# Side-chain replacements in a minibinder against an acetyltransferase

The binder covers a surface of the acetyltransferase made up of the N-terminal strand, the helix that follows it, and a neighbouring patch of strands and loops. It has 74 residues and meets this surface with three strands, their adjoining loops and a helix.

Target sequence: MKSQMNLGTKAYEQIEKIVPINQKLVQELNTGVHSGDEVRQTVSQIINEKIDPSTEIRLPFWTDFGRNLHIGKNVFINSGSMFTDMGGIYLGDNVLIGPNVTIASVNHRIDPEQRRHLDLKSVYIHDNAWIGSNVTVIPGVVIGENSIVGAGAVVTKNVPANTIVGGVPAQIIRTIKGEN

Starting binder: EVTWRLELTRVRIGSSKIIINAKLIKTDENGDEESMQGTPKNLREEWKALLAEAFGEDSEEYKEYTALFDKYRQ

All structures described here, and all gains, losses and neutral effects, are computed rather than measured. Each step is compared with the working design, the most favourable one up to that point. Replacements are always in the binder.

## Lys17→Leu and Met36→Leu

This pair is predicted to be severely damaging. In the starting binder, Lys17 on the second strand forms a salt bridge with target Glu49, and Met36 on the third lies against target Met5, Ala11 and Ile15. Leucine cannot supply the charge of the first or the reach of the second. The variant cannot be placed reliably on the target, so either loss may be responsible.

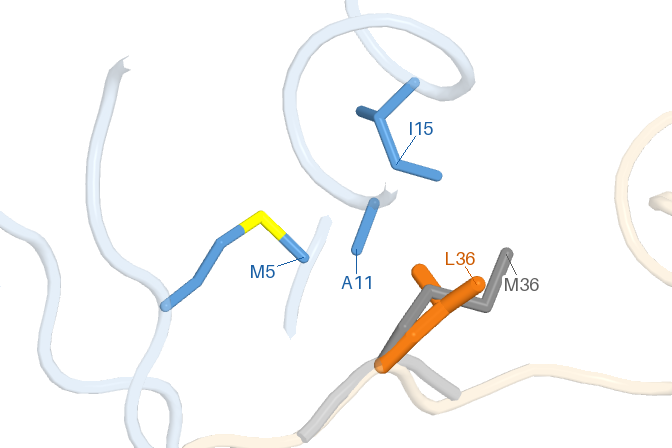
Met36→Leu, overlaid on the earlier pose beside target Met5, Ala11 and Ile15, with the old side chain gray, the new one orange and target residues blue. Each close-up shows one of several predicted models, with close polar atoms joined by dashes; the text counts only contacts that most of the models share.

## Ile19→Arg and Glu34→Arg

The predicted effect is strongly negative, and again no dependable binding geometry emerges. Ile19, on the second strand, rests against target His70 and Tyr90, while Glu34, on the third, hydrogen-bonds to target Asn6. Arginine plausibly suits neither site, bringing charge to a packing position and replacing a hydrogen-bond acceptor with a donor.

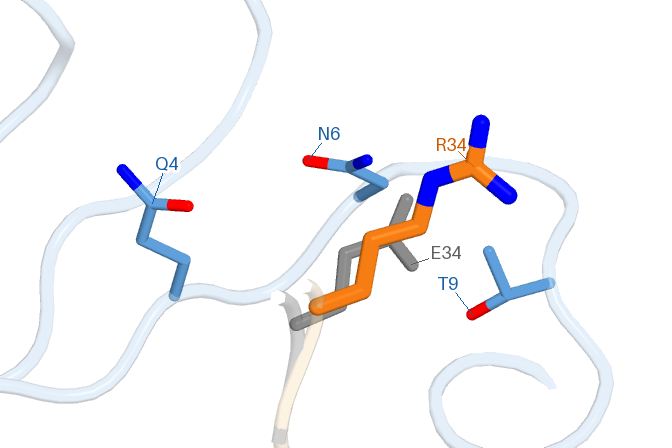
Glu34→Arg with target Gln4, Asn6 and Thr9.

## Asn21→Val and Gln37→Phe

This variant is predicted to bind better and becomes the working design. Val21, on the second strand, touches target Met1 as asparagine did. On the third strand, Phe37 gives up glutamine's hydrogen bonds to target Gly87 and Ser122 and instead lies against target Met1, Ser3 and Gly87, keeping the backbone bond to target Asn68. Binder Ser35 also gains a backbone bond to target Ser3. Together, the new side chains probably give the target's N-terminal methionine a more favourable, nonpolar environment.

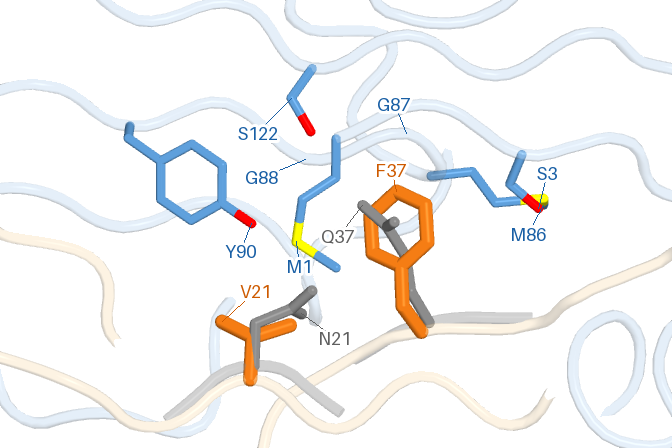
Gln37→Phe and Asn21→Val near target Met1, Ser3, Gly87 and Ser122.

## Ile19→Pro and Glu46→Gln

These replacements are predicted to be tolerated but bring no gain, and are not kept. Pro19 retains target His70 and loses Tyr90, while binder Ile13 leaves His70 and picks up target Gly92, Tyr124 and His126, perhaps in compensation. In the binder's helix, Gln46 meets target Gln14 and Ile18 just as glutamate did, suggesting that a negative charge is dispensable here.

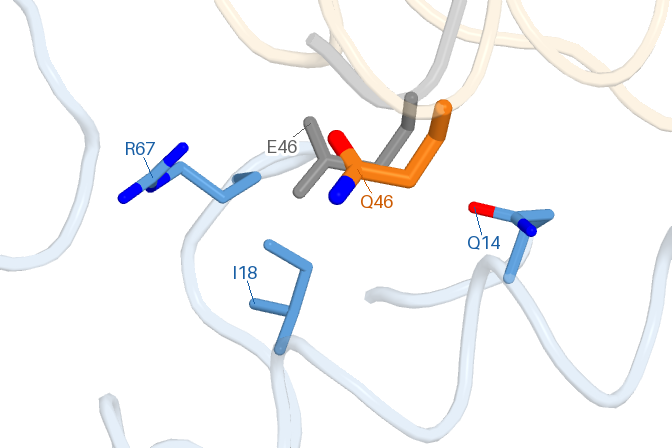
Glu46→Gln with target Gln14, Ile18 and Arg67.

## Met36→Leu and Glu46→Lys

The design is predicted to bind far worse, and its position on the target becomes uncertain. Met36 had contacted target Met5 and Ile15, and Glu46 target Gln14 and Ile18. Branched leucine may fit the first site poorly, and lysine may be repelled by nearby target Arg67, but the two effects cannot be separated.

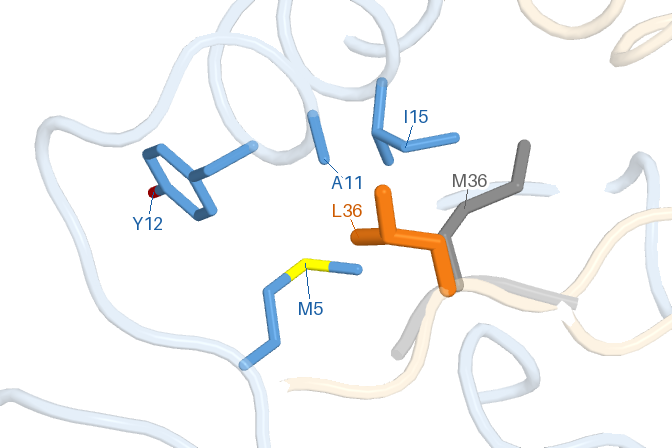
Met36→Leu, overlaid on the earlier pose, with target Met5, Ala11, Tyr12 and Ile15.

## Gly14→Gln and Lys23→Glu

A large negative effect is predicted. Gly14, in the loop after the first strand, only grazes target Gly92, Asp93 and Asp127, whereas glutamine lies against target Gly72. On the second strand, Glu23 touches target Met1 but loses lysine's hydrogen bond to the backbone of target Lys2. A carboxylate cannot donate that bond, and the loop may also need glycine's flexibility.

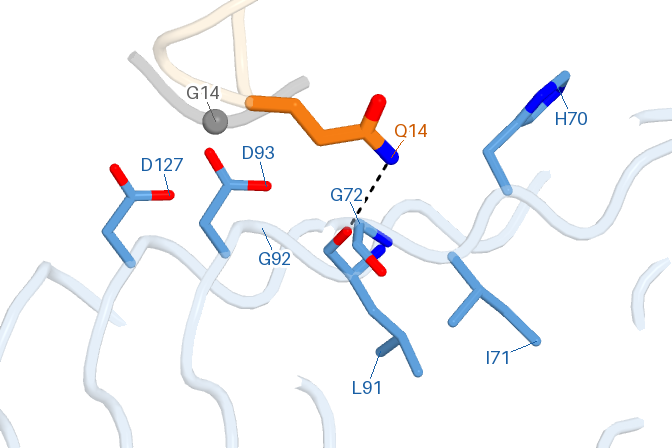
Gly14→Gln near target Gly72, Gly92, Asp93 and Asp127.

## Lys17→Tyr and Glu46→Tyr

The two tyrosines are predicted to be highly damaging. Lys17 had only marginal contact with target Glu49 and Ile71 in the working design, and Tyr17 makes no lasting contact. Tyr46 keeps target Gln14 but exchanges Ile18 for Ala11 and Ile15, while binder Leu50 loses Gln14. The bulky ring may disturb the way the two helices meet.

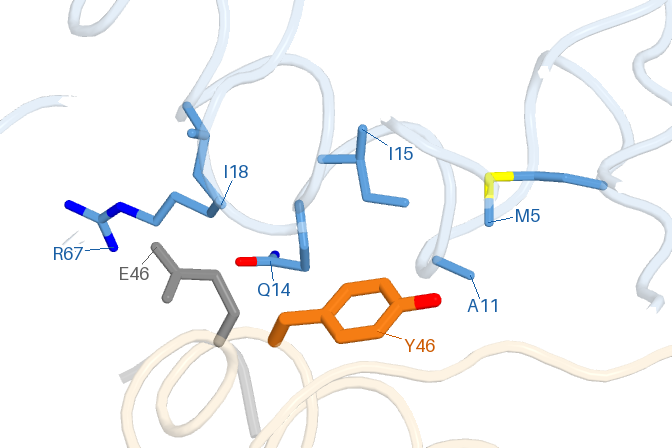
Glu46→Tyr with target Ala11, Gln14, Ile15 and Ile18.

## Glu34→Lys and Glu46→Lys

This double charge reversal is predicted to bind much worse, with no trustworthy placement of the binder. It removes the glutamate bonded to target Asn6 and the one resting on target Gln14 and Ile18. Positive charge at each site has now appeared in two strongly unfavourable variants, although never as the only change.

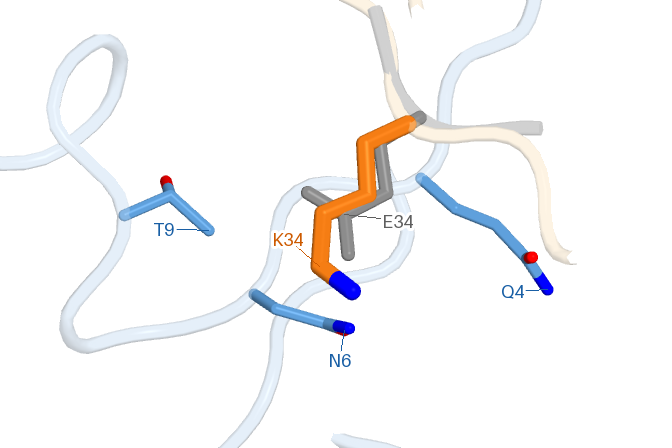
Glu34→Lys, overlaid on the earlier pose, with target Gln4, Asn6 and Thr9.

## Gly14→Ser and Asn42→Asp

The predicted effect is negative. Ser14 gains a hydrogen bond to target Asp93, while the backbone bond of binder Ser15 moves from that residue to target Asp127. Asn42, in the loop before the binder's helix, had bonded to target Glu49 and the backbones of target Ile47 and Arg67. Asp42 exchanges these bonds for one to target Asn48. Aspartate lacks the amide donor and brings negative charge near Glu49, which probably outweighs any benefit from serine.

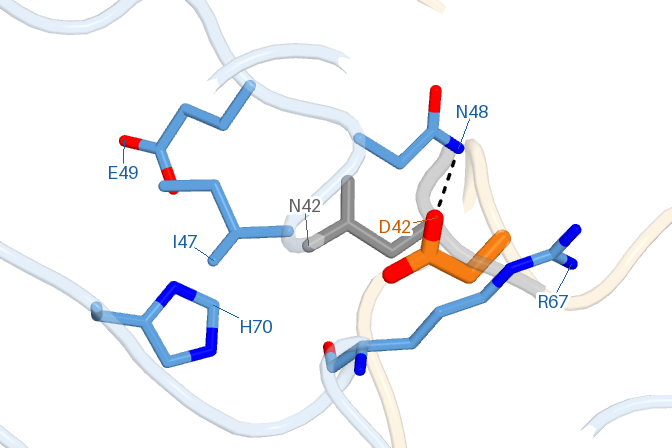
Asn42→Asp with target Ile47, Asn48, Glu49 and Arg67.

## Ser35→Tyr and Asn42→Ser

This combination is also predicted to bind worse. Tyr35, on the third strand, keeps the backbone pairing with target Gln4 and adds bonds to Gln4 and the backbone of target Leu120, but loses those to target Ser3. Binder Val21, Lys23 and Met36 also lose contacts along the target's N-terminal strand. Ser42 holds target Arg67 but appears too short for Ile47, Asn48 and Glu49. A new salt bridge from binder Glu46 to Arg67 does not rescue the variant.

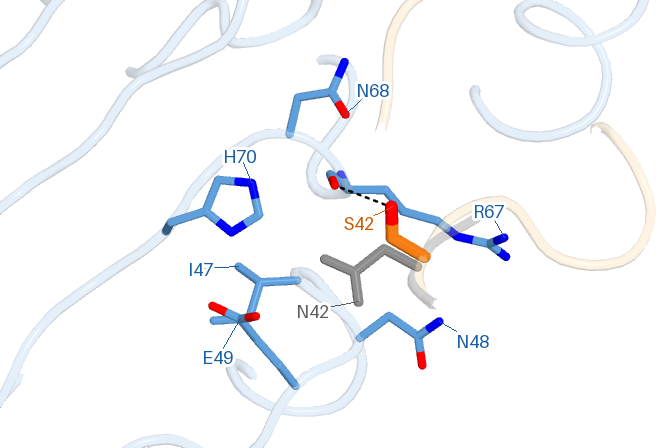
Asn42→Ser with target Ile47, Asn48, Glu49 and Arg67.

## Ile13→Val and Leu50→Met

These replacements are predicted to be advantageous, and both enter the working design. On the first strand, Val13 contacts target His70 and Ile71, where isoleucine contacted His70 and Tyr90. Binder Lys17 gains a hydrogen bond to the Ile71 backbone, perhaps because the smaller valine lets the hairpin settle closer. In the helix, Met50 meets target Lys10, Ala11 and Gln14 as leucine did, so any contribution it makes is not evident from its partners.

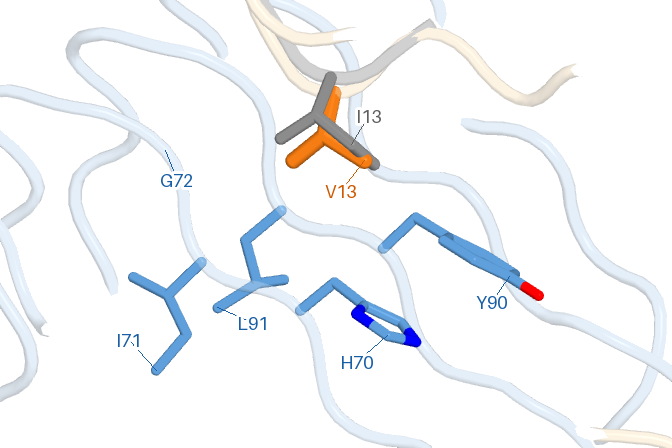
Ile13→Val with target His70, Ile71 and Tyr90.

## Ile19→Leu and Met36→Leu

The pair is predicted to be damaging, even though binder Arg12 gains a salt bridge to target Asp127. Leu19 preserves the contacts with target His70 and Tyr90. Leu36, however, retains only target Ile15 and loses Met5 and Ala11. This points to position 36, where methionine's long, flexible chain seems better able to span the gap between the target's strand and helix.

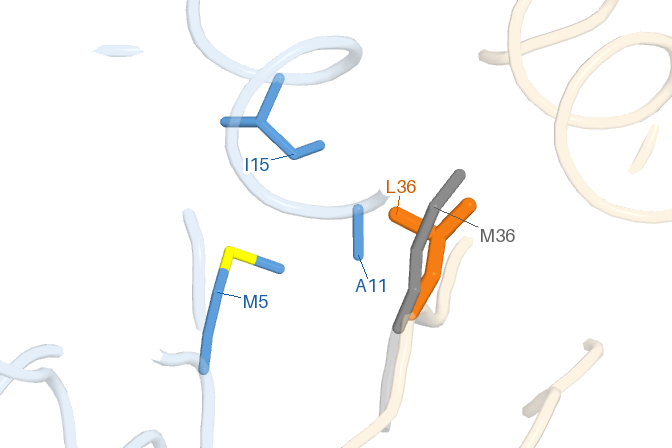
Met36→Leu with target Met5, Ala11 and Ile15.

## Leu8→Phe and Met50→Leu

Here the predicted effect is negative. Position 8, on the first strand, has no persistent target contact with either side chain, and Leu50 keeps target Lys10, Ala11 and Gln14. Elsewhere, binder Met36 loses target Ala11, Lys41 loses a backbone bond to target Asn48, and Glu34 shifts its bond to the backbone of target Asn6. Contacts at the replaced positions do not explain the decline.

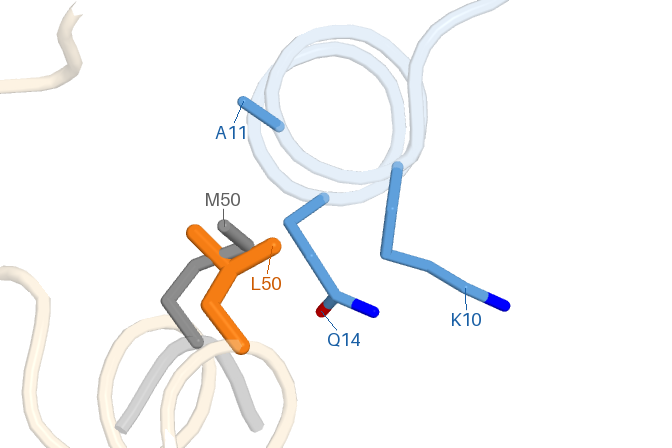
Met50→Leu with target Lys10, Ala11 and Gln14.

## Leu43→Met and Glu46→Pro

This variant is predicted to bind worse. In the loop before the helix, Met43 keeps target Ile15 but loses leucine's contact with target Arg67, while Pro46 keeps target Gln14 but loses Ile18. Binder Lys41 and Asn42 lose bonds to target Asn48 and Ile47 respectively, and Met50 loses target Lys10. The whole junction of loop and helix appears to loosen.

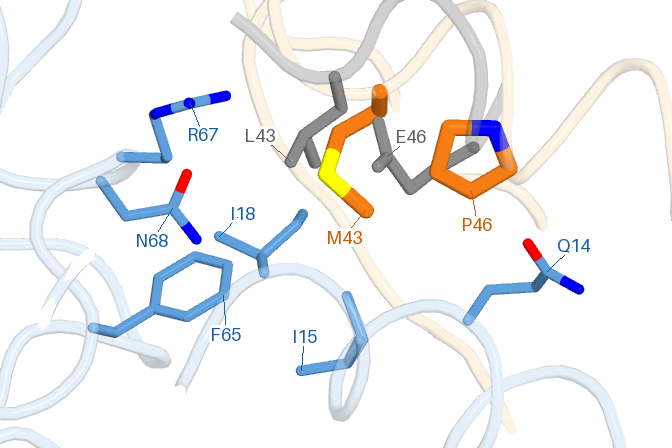
Leu43→Met and Glu46→Pro near target Gln14, Ile15, Ile18 and Arg67.

## Ile19→Leu and Glu46→Pro

The predicted effect is positive, and both replacements join the working design. Leu19 keeps target His70 and Tyr90, and Pro46 now holds both target Gln14 and Ile18. Binder Lys41 gains a bond to the backbone of target Asn48, and Glu53 a salt bridge to target Lys10. Proline often suits the start of a helix and may steady this one when Leu43 is present. Each replacement appeared earlier in an unfavourable pair, which casts suspicion on their former partners, Leu36 and Met43, without showing which drives this gain.

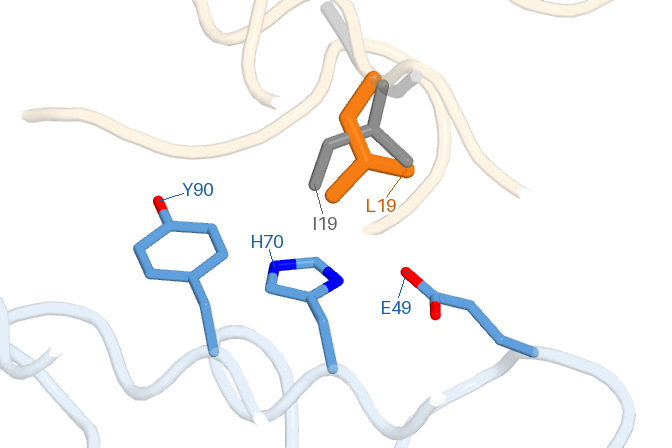
Ile19→Leu with target Glu49, His70 and Tyr90.

## Phe37→Asn and Lys41→Leu

These replacements are predicted to be severely damaging. Asn37 touches target Met5 but abandons phenylalanine's contacts with target Met1, Ser3, Gly87 and Asn68. In the following loop, Leu41 cannot reproduce lysine's bond to the backbone of target Asn48 and finds no stable partner. Binder Val21, Lys23 and Glu34 lose their hold on target Met1, Lys2 and Asn6 respectively, suggesting a wider displacement that scattered new contacts fail to offset.

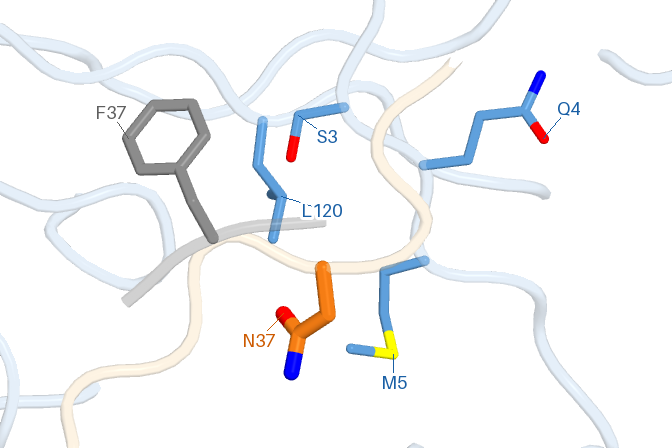
Phe37→Asn, with the old binder overlaid on the new pose, near target Ser3, Gln4, Met5 and Leu120.

## The resulting design and what the target favours

The best design carries Ile13→Val, Ile19→Leu, Asn21→Val, Gln37→Phe, Glu46→Pro and Leu50→Met. It is predicted to bind far better than the starting binder, and its interface is modelled with confidence.

Final binder: EVTWRLELTRVRVGSSKILIVAKLIKTDENGDEESMFGTPKNLREPWKAMLAEAFGEDSEEYKEYTALFDKYRQ

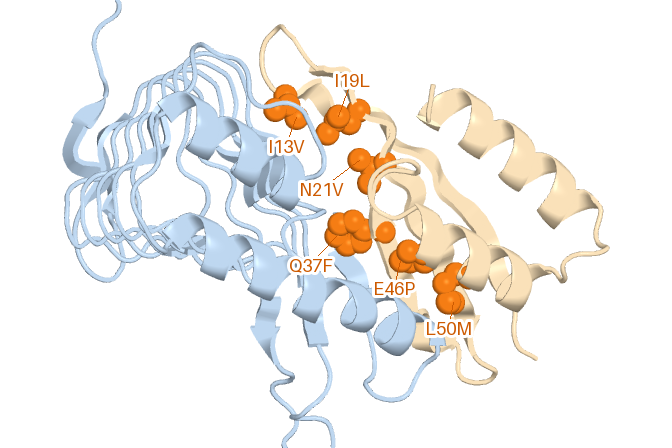
The whole final complex, with the target pale blue, the binder pale orange and side chains that differ from the start as orange spheres.

Because replacements came in pairs, preferences at individual positions remain inferences. Along the target's N-terminal strand, the predictions favour nonpolar binder residues, Val21 and Phe37, around target Met1, and a small Ser35 pairing with target Ser3 and Gln4. Binder Met36 should span target Met5, Ala11 and Ile15, with a donor at binder position 23 for the target Lys2 backbone and an acceptor at 34 for target Asn6.

Against target His70 and Tyr90, the predictions favour modest aliphatic side chains at binder positions 13 and 19. The target loop from Ile47 to Glu49 suits binder Lys17, Lys41 and especially Asn42, whose amide also bonds to target Arg67, with binder Leu43 packed alongside. The target helix is best matched by binder Pro46, Met50 and Glu53, the last pairing with target Lys10.

The predictions argue against leucine at binder position 36, positive charge at 19, 34 or 46, tyrosine at 35 or 46, and replacing Gly14, Asn42, Leu43 or the interface lysines. New contacts bring little predicted benefit when they displace those the binder already makes.